Target, an ATP-cone domain-containing protein from Clostridium: MNVIKKDGSIQNLNIEKIQTSIINASNDINFSLNSSDIKDISNEIITVLNKIRKDNTSTYELVGITIKSLIKLGFRDIAKSYFSHNLI

Starting binder, a 125-residue nanobody (VHH): QVQLVESGGGSVQAGGSLRLSCAASGRTSDINSIAWFRQAPGKERENVAVIFLDVDLTYYAESVKGRFTISRDNAKNTVYLQMNSLKPEDTAVYYCAAWSLRFSVTVDDSEFEYWGQGTQVTVSS

A model of the two together, with the target as the first chain:
């Protein structure tokens, strides 16, 4: 699975970078995710990606899937924090 | 194909209010994001507010937080921008824009597929 970046460059999907961004967003609102939560969120993101894409996704799509996965799993406040940090 | 038509622009004194409307027609069922952008003379076009329908979140530029509200009337395929406490620096042409790609979340104007013709907002001192 490849990610097309904003500048048009292509990188392999790195779930650990997404996890780090989620953790940073949770820390900004003084919420600590445990390892089970991070695993559940990561699995939901990968599940959605595998349903809608075969080879490529974009940074914009990946941010949207991450936000929706956070909301689905009950982390709406973290989703709002992640949203504000990853749109700009 | 989607067509966007803005309305509600005009002139107002500083501190006043205006409500912009963006009416969408055509194949609107696939629209994922609807946004307001603005461009003042001599400046680059900037995002003002976005409603992300798929994730049910709204975004506001820092310069308008607390003063502007984006909302949607689902029955009419219309998005509104309520602009309160207007300042002279809000003077600009306001554009409605839409994007159909599912799950995509952006404020970058280069990623929006459909654009209205714009409506002028003028705020005098």
């Amino acid at each position: 699975m490849n990610v097309i970046k904003k500048d048009g460059s292509i990188q392999n999907l790195n779930i650990e970078k997404i996890q780090t961004s989620i953790i940073n967003a949770s820390n900004d609102i003084n919420f600590s995710l445990n390892s089970s939560d991070i695993k559940d969120i990561s699995n939901e993101i990968i599940t959605v990606l595998n349903k809608i894409r075969k080879d490529n996704t974009s940074t914009y799509e990946l941010v949207g899937i991450t936000i929706k996965s956070l909301i689905k799993l009950g982390f709406r406040d973290i989703a709002k924090s992640y949203f504000s940090h990853n749109l700009i | 194909q989607v067509q966007l038509v803005e309305s509600g622009g005009g002139s107002v004194q500083a501190g006043g209010s205006l409500r912009l409307s963006c009416a969408a027609s055509g194949r609107t069922s696939d629209i994922n994001s609807i946004a307001w952008f603005r461009q003042a003379p001599g400046k680059e076009r900037e995002n003002v507010a976005v409603i992300f329908l798929d994730v049910d979140l709204t975004y506001y530029a820092e310069s308008v937080k607390g003063r502007f509200t984006i909302s949607r009337d689902n029955a009419k395929n219309t998005v509104y921008l309520q602009m309160n406490s207007l300042k002279p620096e809000d003077t600009a042409v306001y554009y409605c824009a839409a994007w159909s790609l599912r799950f995509s979340v952006t404020v970058d104007d280069s990623e929006f597929e459909y654009w209205g013709q714009g409506t002028q907002v003028t705020v005098s001192s």

The site is a largely helical face of the target. The binder's CDR2 loop meets target I67, K68, R76, F83 and L87, while CDR3 meets target Y60, I65, K68, F83 and L87. Numbering runs sequentially along each chain, not by an antibody scheme.

All structures and effects on binding here come from computation, not experiment. Each trial makes substitutions in the best binder so far, called the parent, and is compared with it.

Trial 1. Binder V55, in CDR2, packs against target I67 and K68. What does V55I do?

Result: Predicted affinity is about the same, and the parent stays. Isoleucine touches the same residues, so its extra carbon seems to add little in this setting.

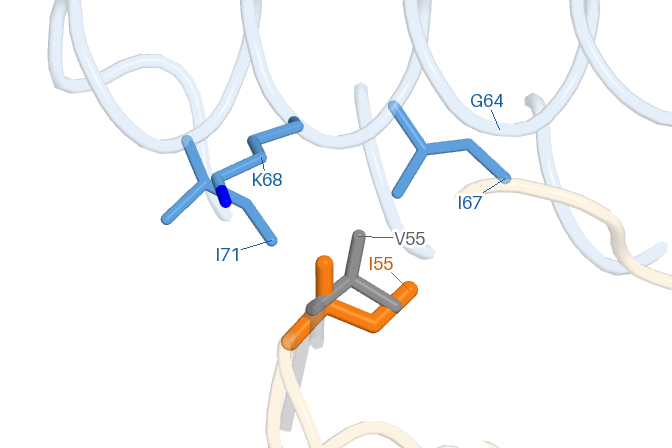
V55I beside target G64, I67, K68 and I71, with the old side chain gray, the new one orange and the target's residues blue. Dashes in these pictures mark polar contacts in a single prediction; some don't hold up in repeat predictions, and the text doesn't count them.

Trial 2. Binder Y59, in CDR2, rests on target F83 and L87. How does Y59N fare?

Result: Predicted affinity decreases, so the parent stands. The variant cannot be placed with confidence. A short, polar asparagine probably covers this hydrophobic patch less well than a ring.

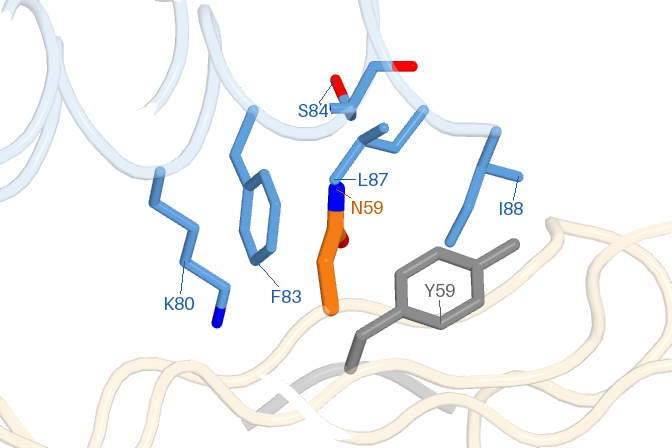
Y59N with target K80, F83 and L87.

Trial 3. In CDR3, binder F103 packs on target I65 and K68. Binder V105 touches target F83 and L87 and makes a backbone-to-backbone hydrogen bond with target Y60. What follows from F103D with V105G?

Result: The pair decreases predicted affinity and is dropped. No reliable pose emerges. Both substitutions remove nonpolar surface, a plausible cost, though their shares cannot be separated.

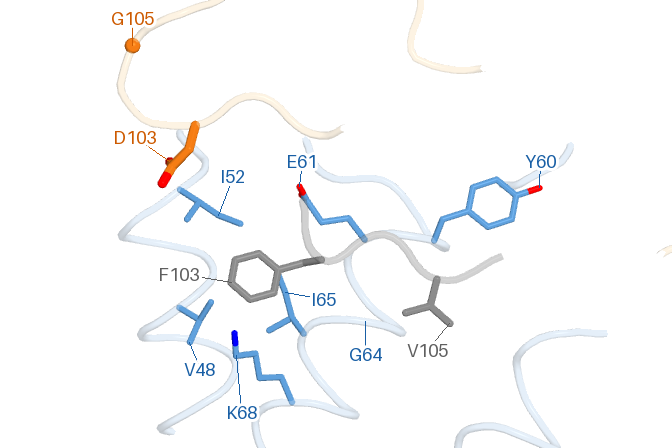
F103D and V105G laid onto the parent's pose, with target Y60, G64, I65 and K68.

Trial 4. Binder T106, in CDR3, lies against target Y60. What is the effect of T106Y?

Result: There is a decrease in predicted affinity, and the parent is retained. The pose is uncertain, but a ring may be too bulky for the space beside target Y60.

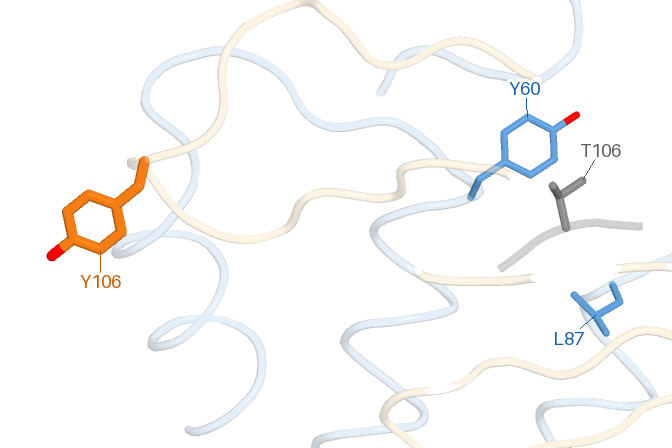
T106Y laid onto the parent's pose, near target Y60 and L87.

Trial 5. Binder S104 and T106, both in CDR3, touch target Y60. What happens with S104H and T106Y together?

Result: Predicted affinity decreases, and neither is kept. The model gives no dependable placement. Since T106Y alone also loses ground, this says little about histidine at 104.

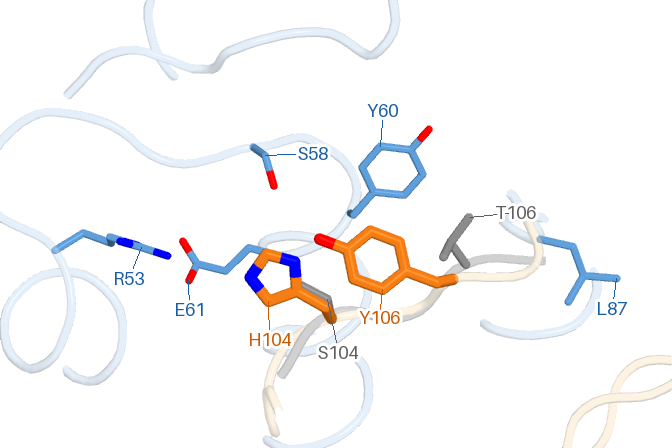
S104H and T106Y with target S58, Y60, E61 and L87.

Trial 6. Binder Y59 covers target F83 and L87. How does Y59I compare?

Result: The parent stays, because predicted affinity decreases. The pose is again unresolved. With both asparagine and isoleucine falling short, the patch seems to need tyrosine's reach or flat ring, beyond simple hydrophobicity.

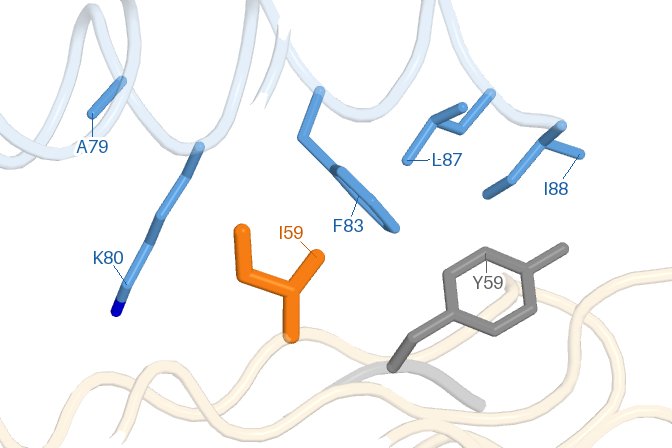
Y59I with target K80, F83 and L87.

Trial 7. In CDR3, binder S104 touches target Y60, and binder V107 touches target L87. What do S104K and V107Y do?

Result: Together they decrease predicted affinity and are set aside. Without a trustworthy pose, it is unclear whether the new charge, the larger ring or both are responsible.

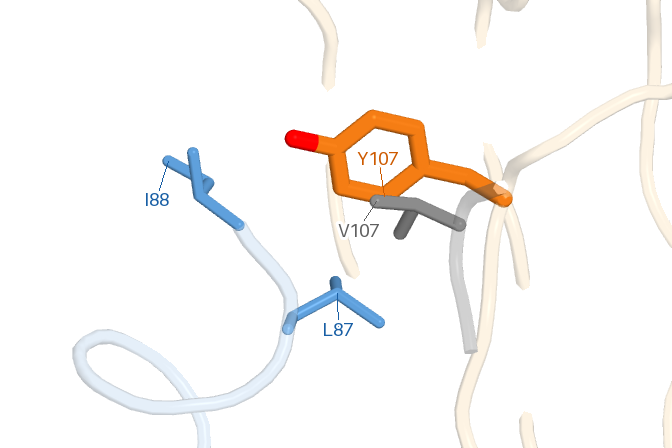
V107Y near target L87 and I88.

Trial 8. Binder D56, in CDR2, has a backbone hydrogen bond to target R76, and binder V105 sits against target Y60, F83 and L87. How does D56V with V105L turn out?

Result: Predicted affinity decreases, leaving the parent in place. No convincing pose is found. Position 105 may need valine's particular size, but both glycine and leucine come with a second substitution, so that is tentative.

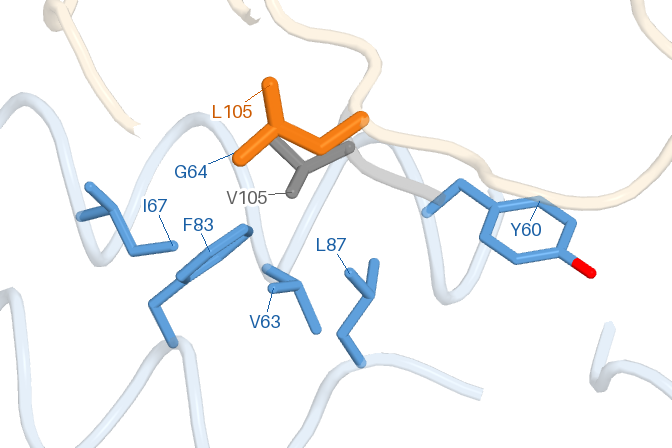
V105L among target Y60, V63, G64, F83 and L87.

Trial 9. Binder D108, in CDR3, only grazes target Y60. What comes of D108E?

Result: Predicted affinity is essentially unchanged, and the substitution is not adopted. Glutamate also just brushes target Y60, while binder D56 loses its backbone hydrogen bond to target R76. This marginal position apparently tolerates a longer acid.

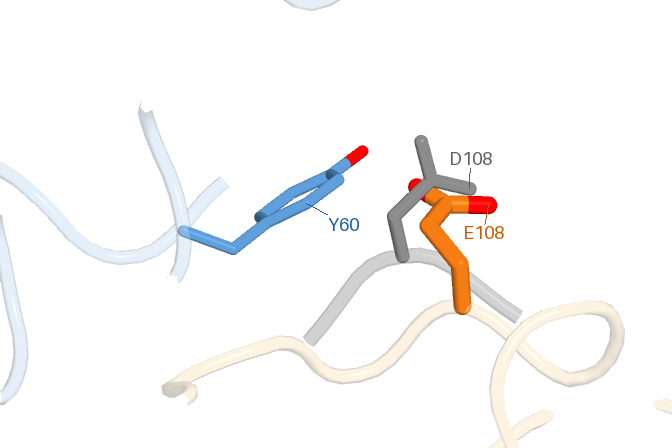
D108E beside target Y60.

Trial 10. Binder L57, in CDR2, packs on target F83, and binder V107, in CDR3, on target L87. What is the outcome of L57M with V107T?

Result: Predicted affinity increases, and this variant becomes the parent. Methionine reaches target A79 and K80 as well as F83, while threonine keeps the contact with target L87. Binder F103 gains target G64, and binder E111 forms a hydrogen bond to target Y60. The bond from binder D56 to target R76 disappears, as does binder S104's packing on target Y60. Methionine's long, flexible chain may fit the helix surface better, though neither substitution is tested alone.

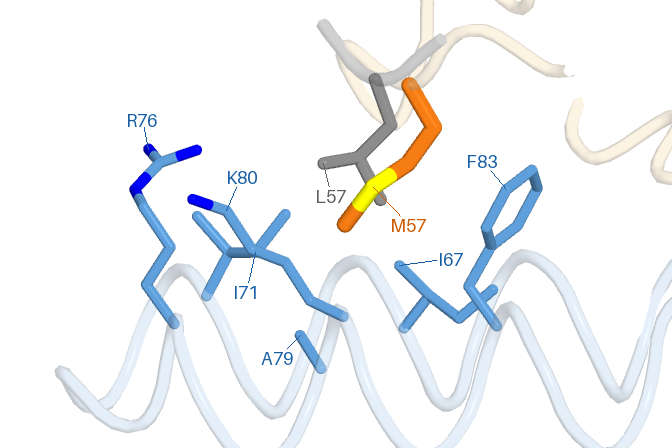
L57M with target I67, A79, K80 and F83.

Trial 11. Binder T106 still packs against target Y60. What does T106W do?

Result: Predicted affinity decreases sharply, and the parent is kept. The variant has no well-defined pose. Taken with T106Y, this suggests there is little room for a large ring here.

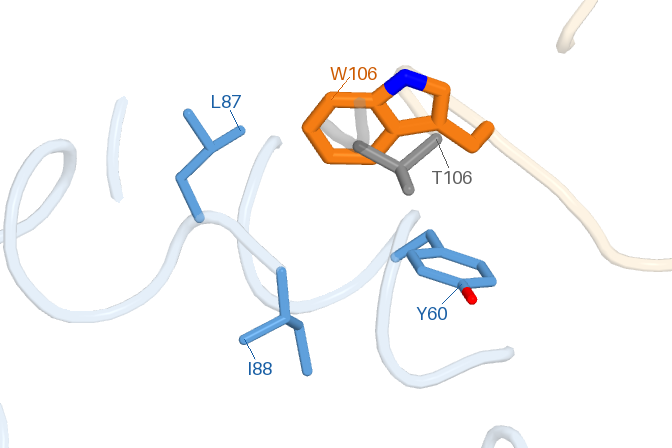
T106W laid onto the parent's pose, near target Y60 and L87.

Trial 12. In CDR3, binder W99 packs on target Y60, while binder S104 now has no consistent contact with the target. How do W99D and S104F fare?

Result: The pair increases predicted affinity and is carried forward. Phenylalanine packs against target Y60 and E61, while the aspartate makes no stable contact. Binder D108 trades a salt bridge with target K6 for a hydrogen bond to target Y60, and binder E111 loses its own hydrogen bond to Y60. The new ring may take over from tryptophan in covering the target tyrosine, but the credit belongs to the pair.

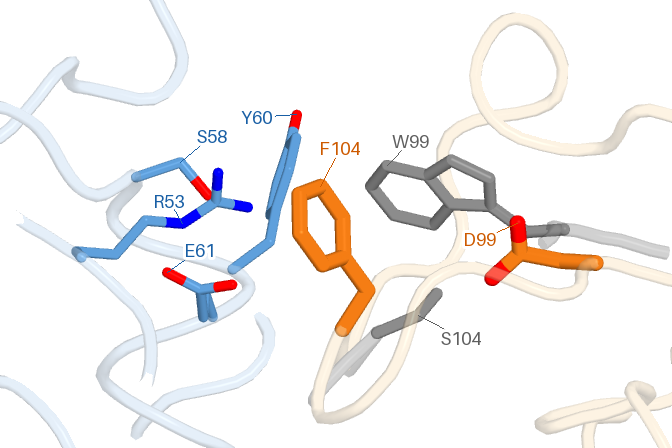
S104F and W99D with target S58, Y60 and E61.

Trial 13. Binder F103 now nestles among target V48, I52, G64, I65 and K68. What follows from F103L?

Result: A large decrease in predicted affinity rules it out. Its placement is unreliable. Leucine is hydrophobic too, so the likely loss is the broad, flat ring, which can lie close over a helix where glycine, as at target G64, leaves room.

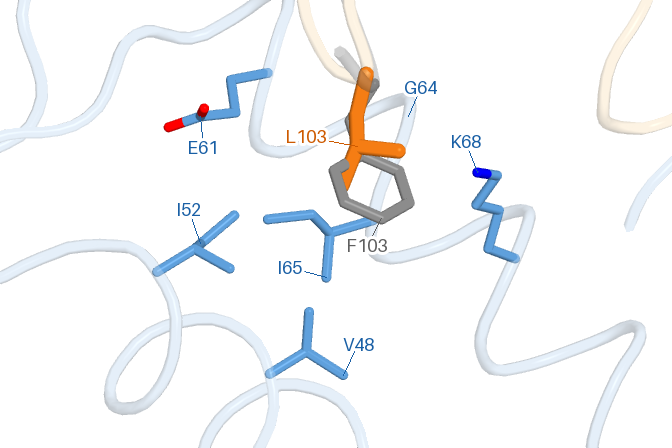
F103L among target V48, I52, G64, I65 and K68.

Trial 14. Binder F104 packs on target Y60 and E61, and binder T106 on target Y60. What happens with F104V and T106G?

Result: Predicted affinity decreases greatly, so the parent remains. Valine keeps target Y60 but no longer reaches E61, and glycine only skims target Y60 and L87. Shrinking both side chains probably leaves the target tyrosine poorly covered, and glycine may also loosen the loop.

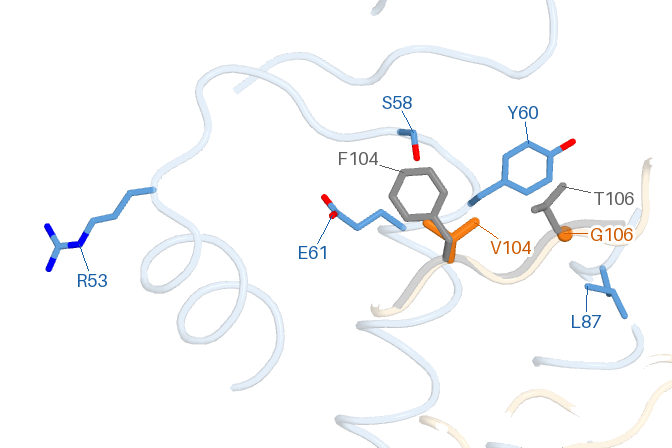
F104V and T106G with target Y60, E61 and L87.

Trial 15. Binder Y59 rests on target F83 and L87, and binder F104 on target Y60 and E61. What is the effect of Y59I with F104M?

Result: The decrease in predicted affinity is large, and both are discarded. The pose cannot be settled. Y59I is already unfavorable alone in an earlier parent, so methionine's part is unknown.

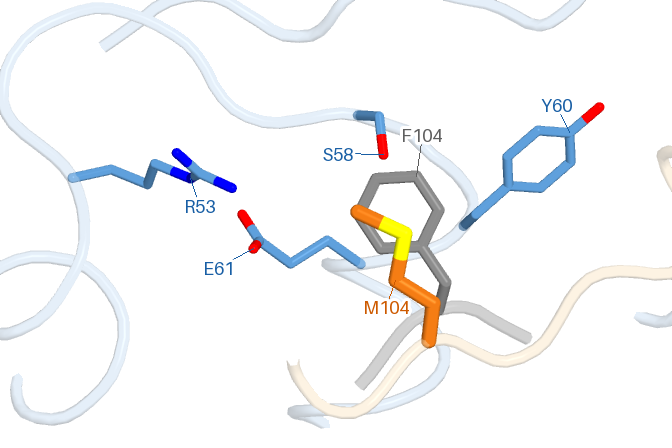
F104M near target S58, Y60 and E61.

Trial 16. In the current parent, binder V55 touches target G64 and I67. What does V55I do here?

Result: Predicted affinity increases, making this the new parent. Isoleucine packs on target I67, I71 and F83 and has a backbone hydrogen bond to target R76. Binder D54 exchanges a backbone hydrogen bond to target K68 for a salt bridge. The same substitution is neutral in trial 1, so the intervening changes may have positioned the loop where an extra carbon reaches more nonpolar surface.

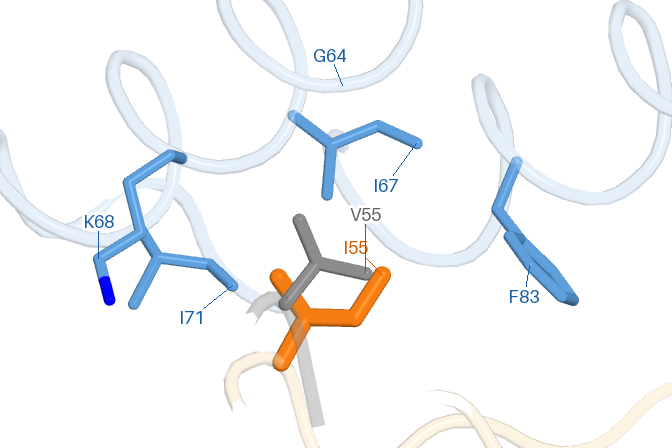
V55I with target G64, I67, K68, I71 and F83.

Trial 17. Binder L101, in CDR3, makes no lasting contact with the target. How does L101R turn out?

Result: There is an increase in predicted affinity, and R101 joins the parent. Arginine has no lasting target contact either. Binder D54 returns from a salt bridge to a backbone hydrogen bond with target K68. Binder I55 gains target K68 but loses target I71 and the bond to target R76. These contacts do not explain the gain.

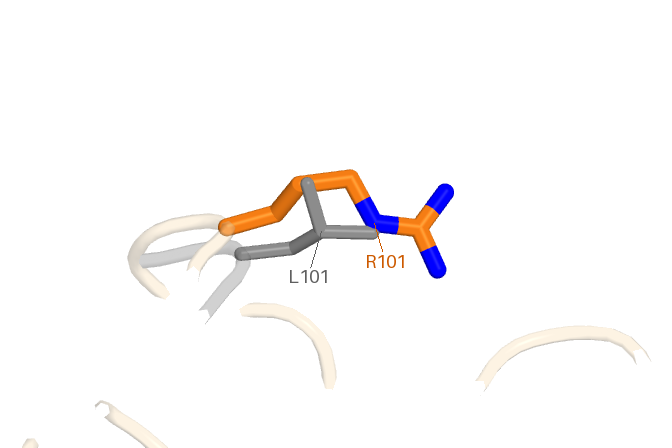
L101R, with no target residue close enough to be drawn.

Trial 18. Binder I55 packs on target I67, K68 and F83, and binder F103 on target V48, G64, I65 and K68. What comes of I55Y with F103N?

Result: Predicted affinity decreases, and the parent stays. Tyrosine touches target I67, K68 and I71 and has a backbone hydrogen bond to target R76. Asparagine packs on target I65 and forms hydrogen bonds to target K68 and, backbone to backbone, G64, but misses V48. Binder D54 loses its bond to target K68, and binder F104 loses a contact with target S58. The new polar bonds may not make up for the missing ring at 103, consistent with F103L, though I55Y could contribute.

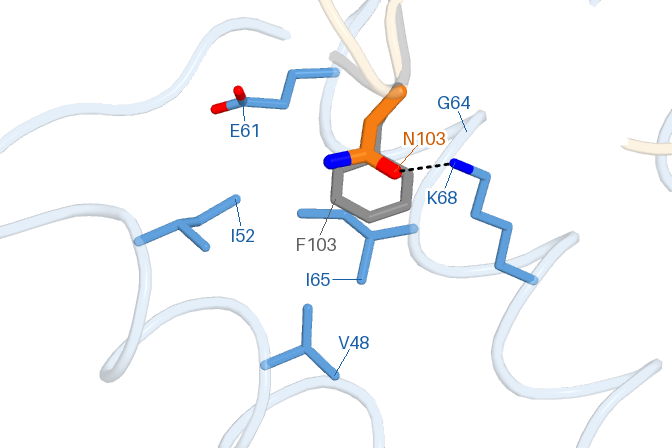
F103N among target V48, G64, I65 and K68.

Trial 19. Binder D56, in CDR2, now makes only glancing contact with target R76. How does D56H compare?

Result: Predicted affinity holds about level, so the parent is retained. Histidine merely brushes target K68, suggesting that this side chain contributes little.

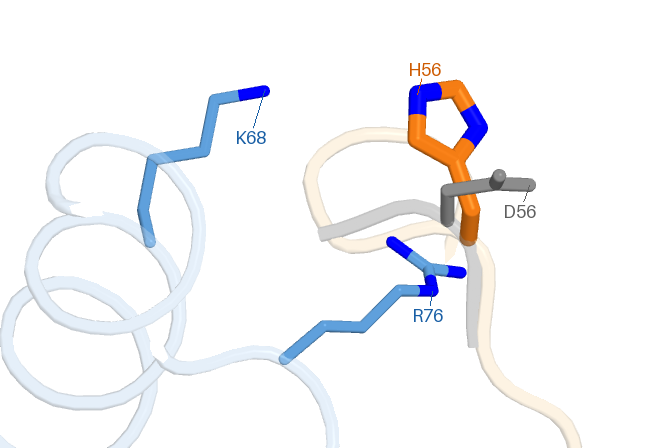
D56H near target K68 and R76.

The best design overall comes from trial 17. It carries V55I, L57M, W99D, L101R, S104F and V107T, and has a confidently modelled interface and a large increase in predicted affinity over the start.

Final binder: QVQLVESGGGSVQAGGSLRLSCAASGRTSDINSIAWFRQAPGKERENVAVIFLDIDMTYYAESVKGRFTISRDNAKNTVYLQMNSLKPEDTAVYYCAADSRRFFVTTDDSEFEYWGQGTQVTVSS

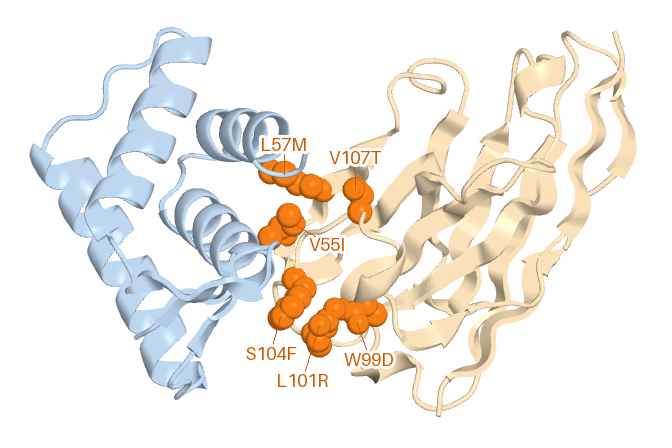
The whole final complex, with the target pale blue, the binder pale orange and the side chains that differ from the start as orange spheres.

The predictions favor a binder that covers this face with well-fitted nonpolar side chains. Target F83 and L87 are met by binder F52, Y59 and V105, with tyrosine preferred at 59 and V105 also pairing its backbone with target Y60. Binder I55 and M57 extend the cover across target I67, K68, A79 and K80. Binder position 103 favors phenylalanine over target V48, G64, I65 and K68.

Around target Y60, the favored arrangement is phenylalanine at binder 104, a compact threonine at 106 and a hydrogen bond from D108. The support for M57, D99, F104 and T107 comes from paired substitutions, and the benefit of R101 remains unexplained. Binder 56 and 108 tolerate histidine and glutamate, respectively, without predicted gain.

The predictions argue against removing the rings at binder 59 or 103, putting a large aromatic at 106, or shrinking 104 and 106 together.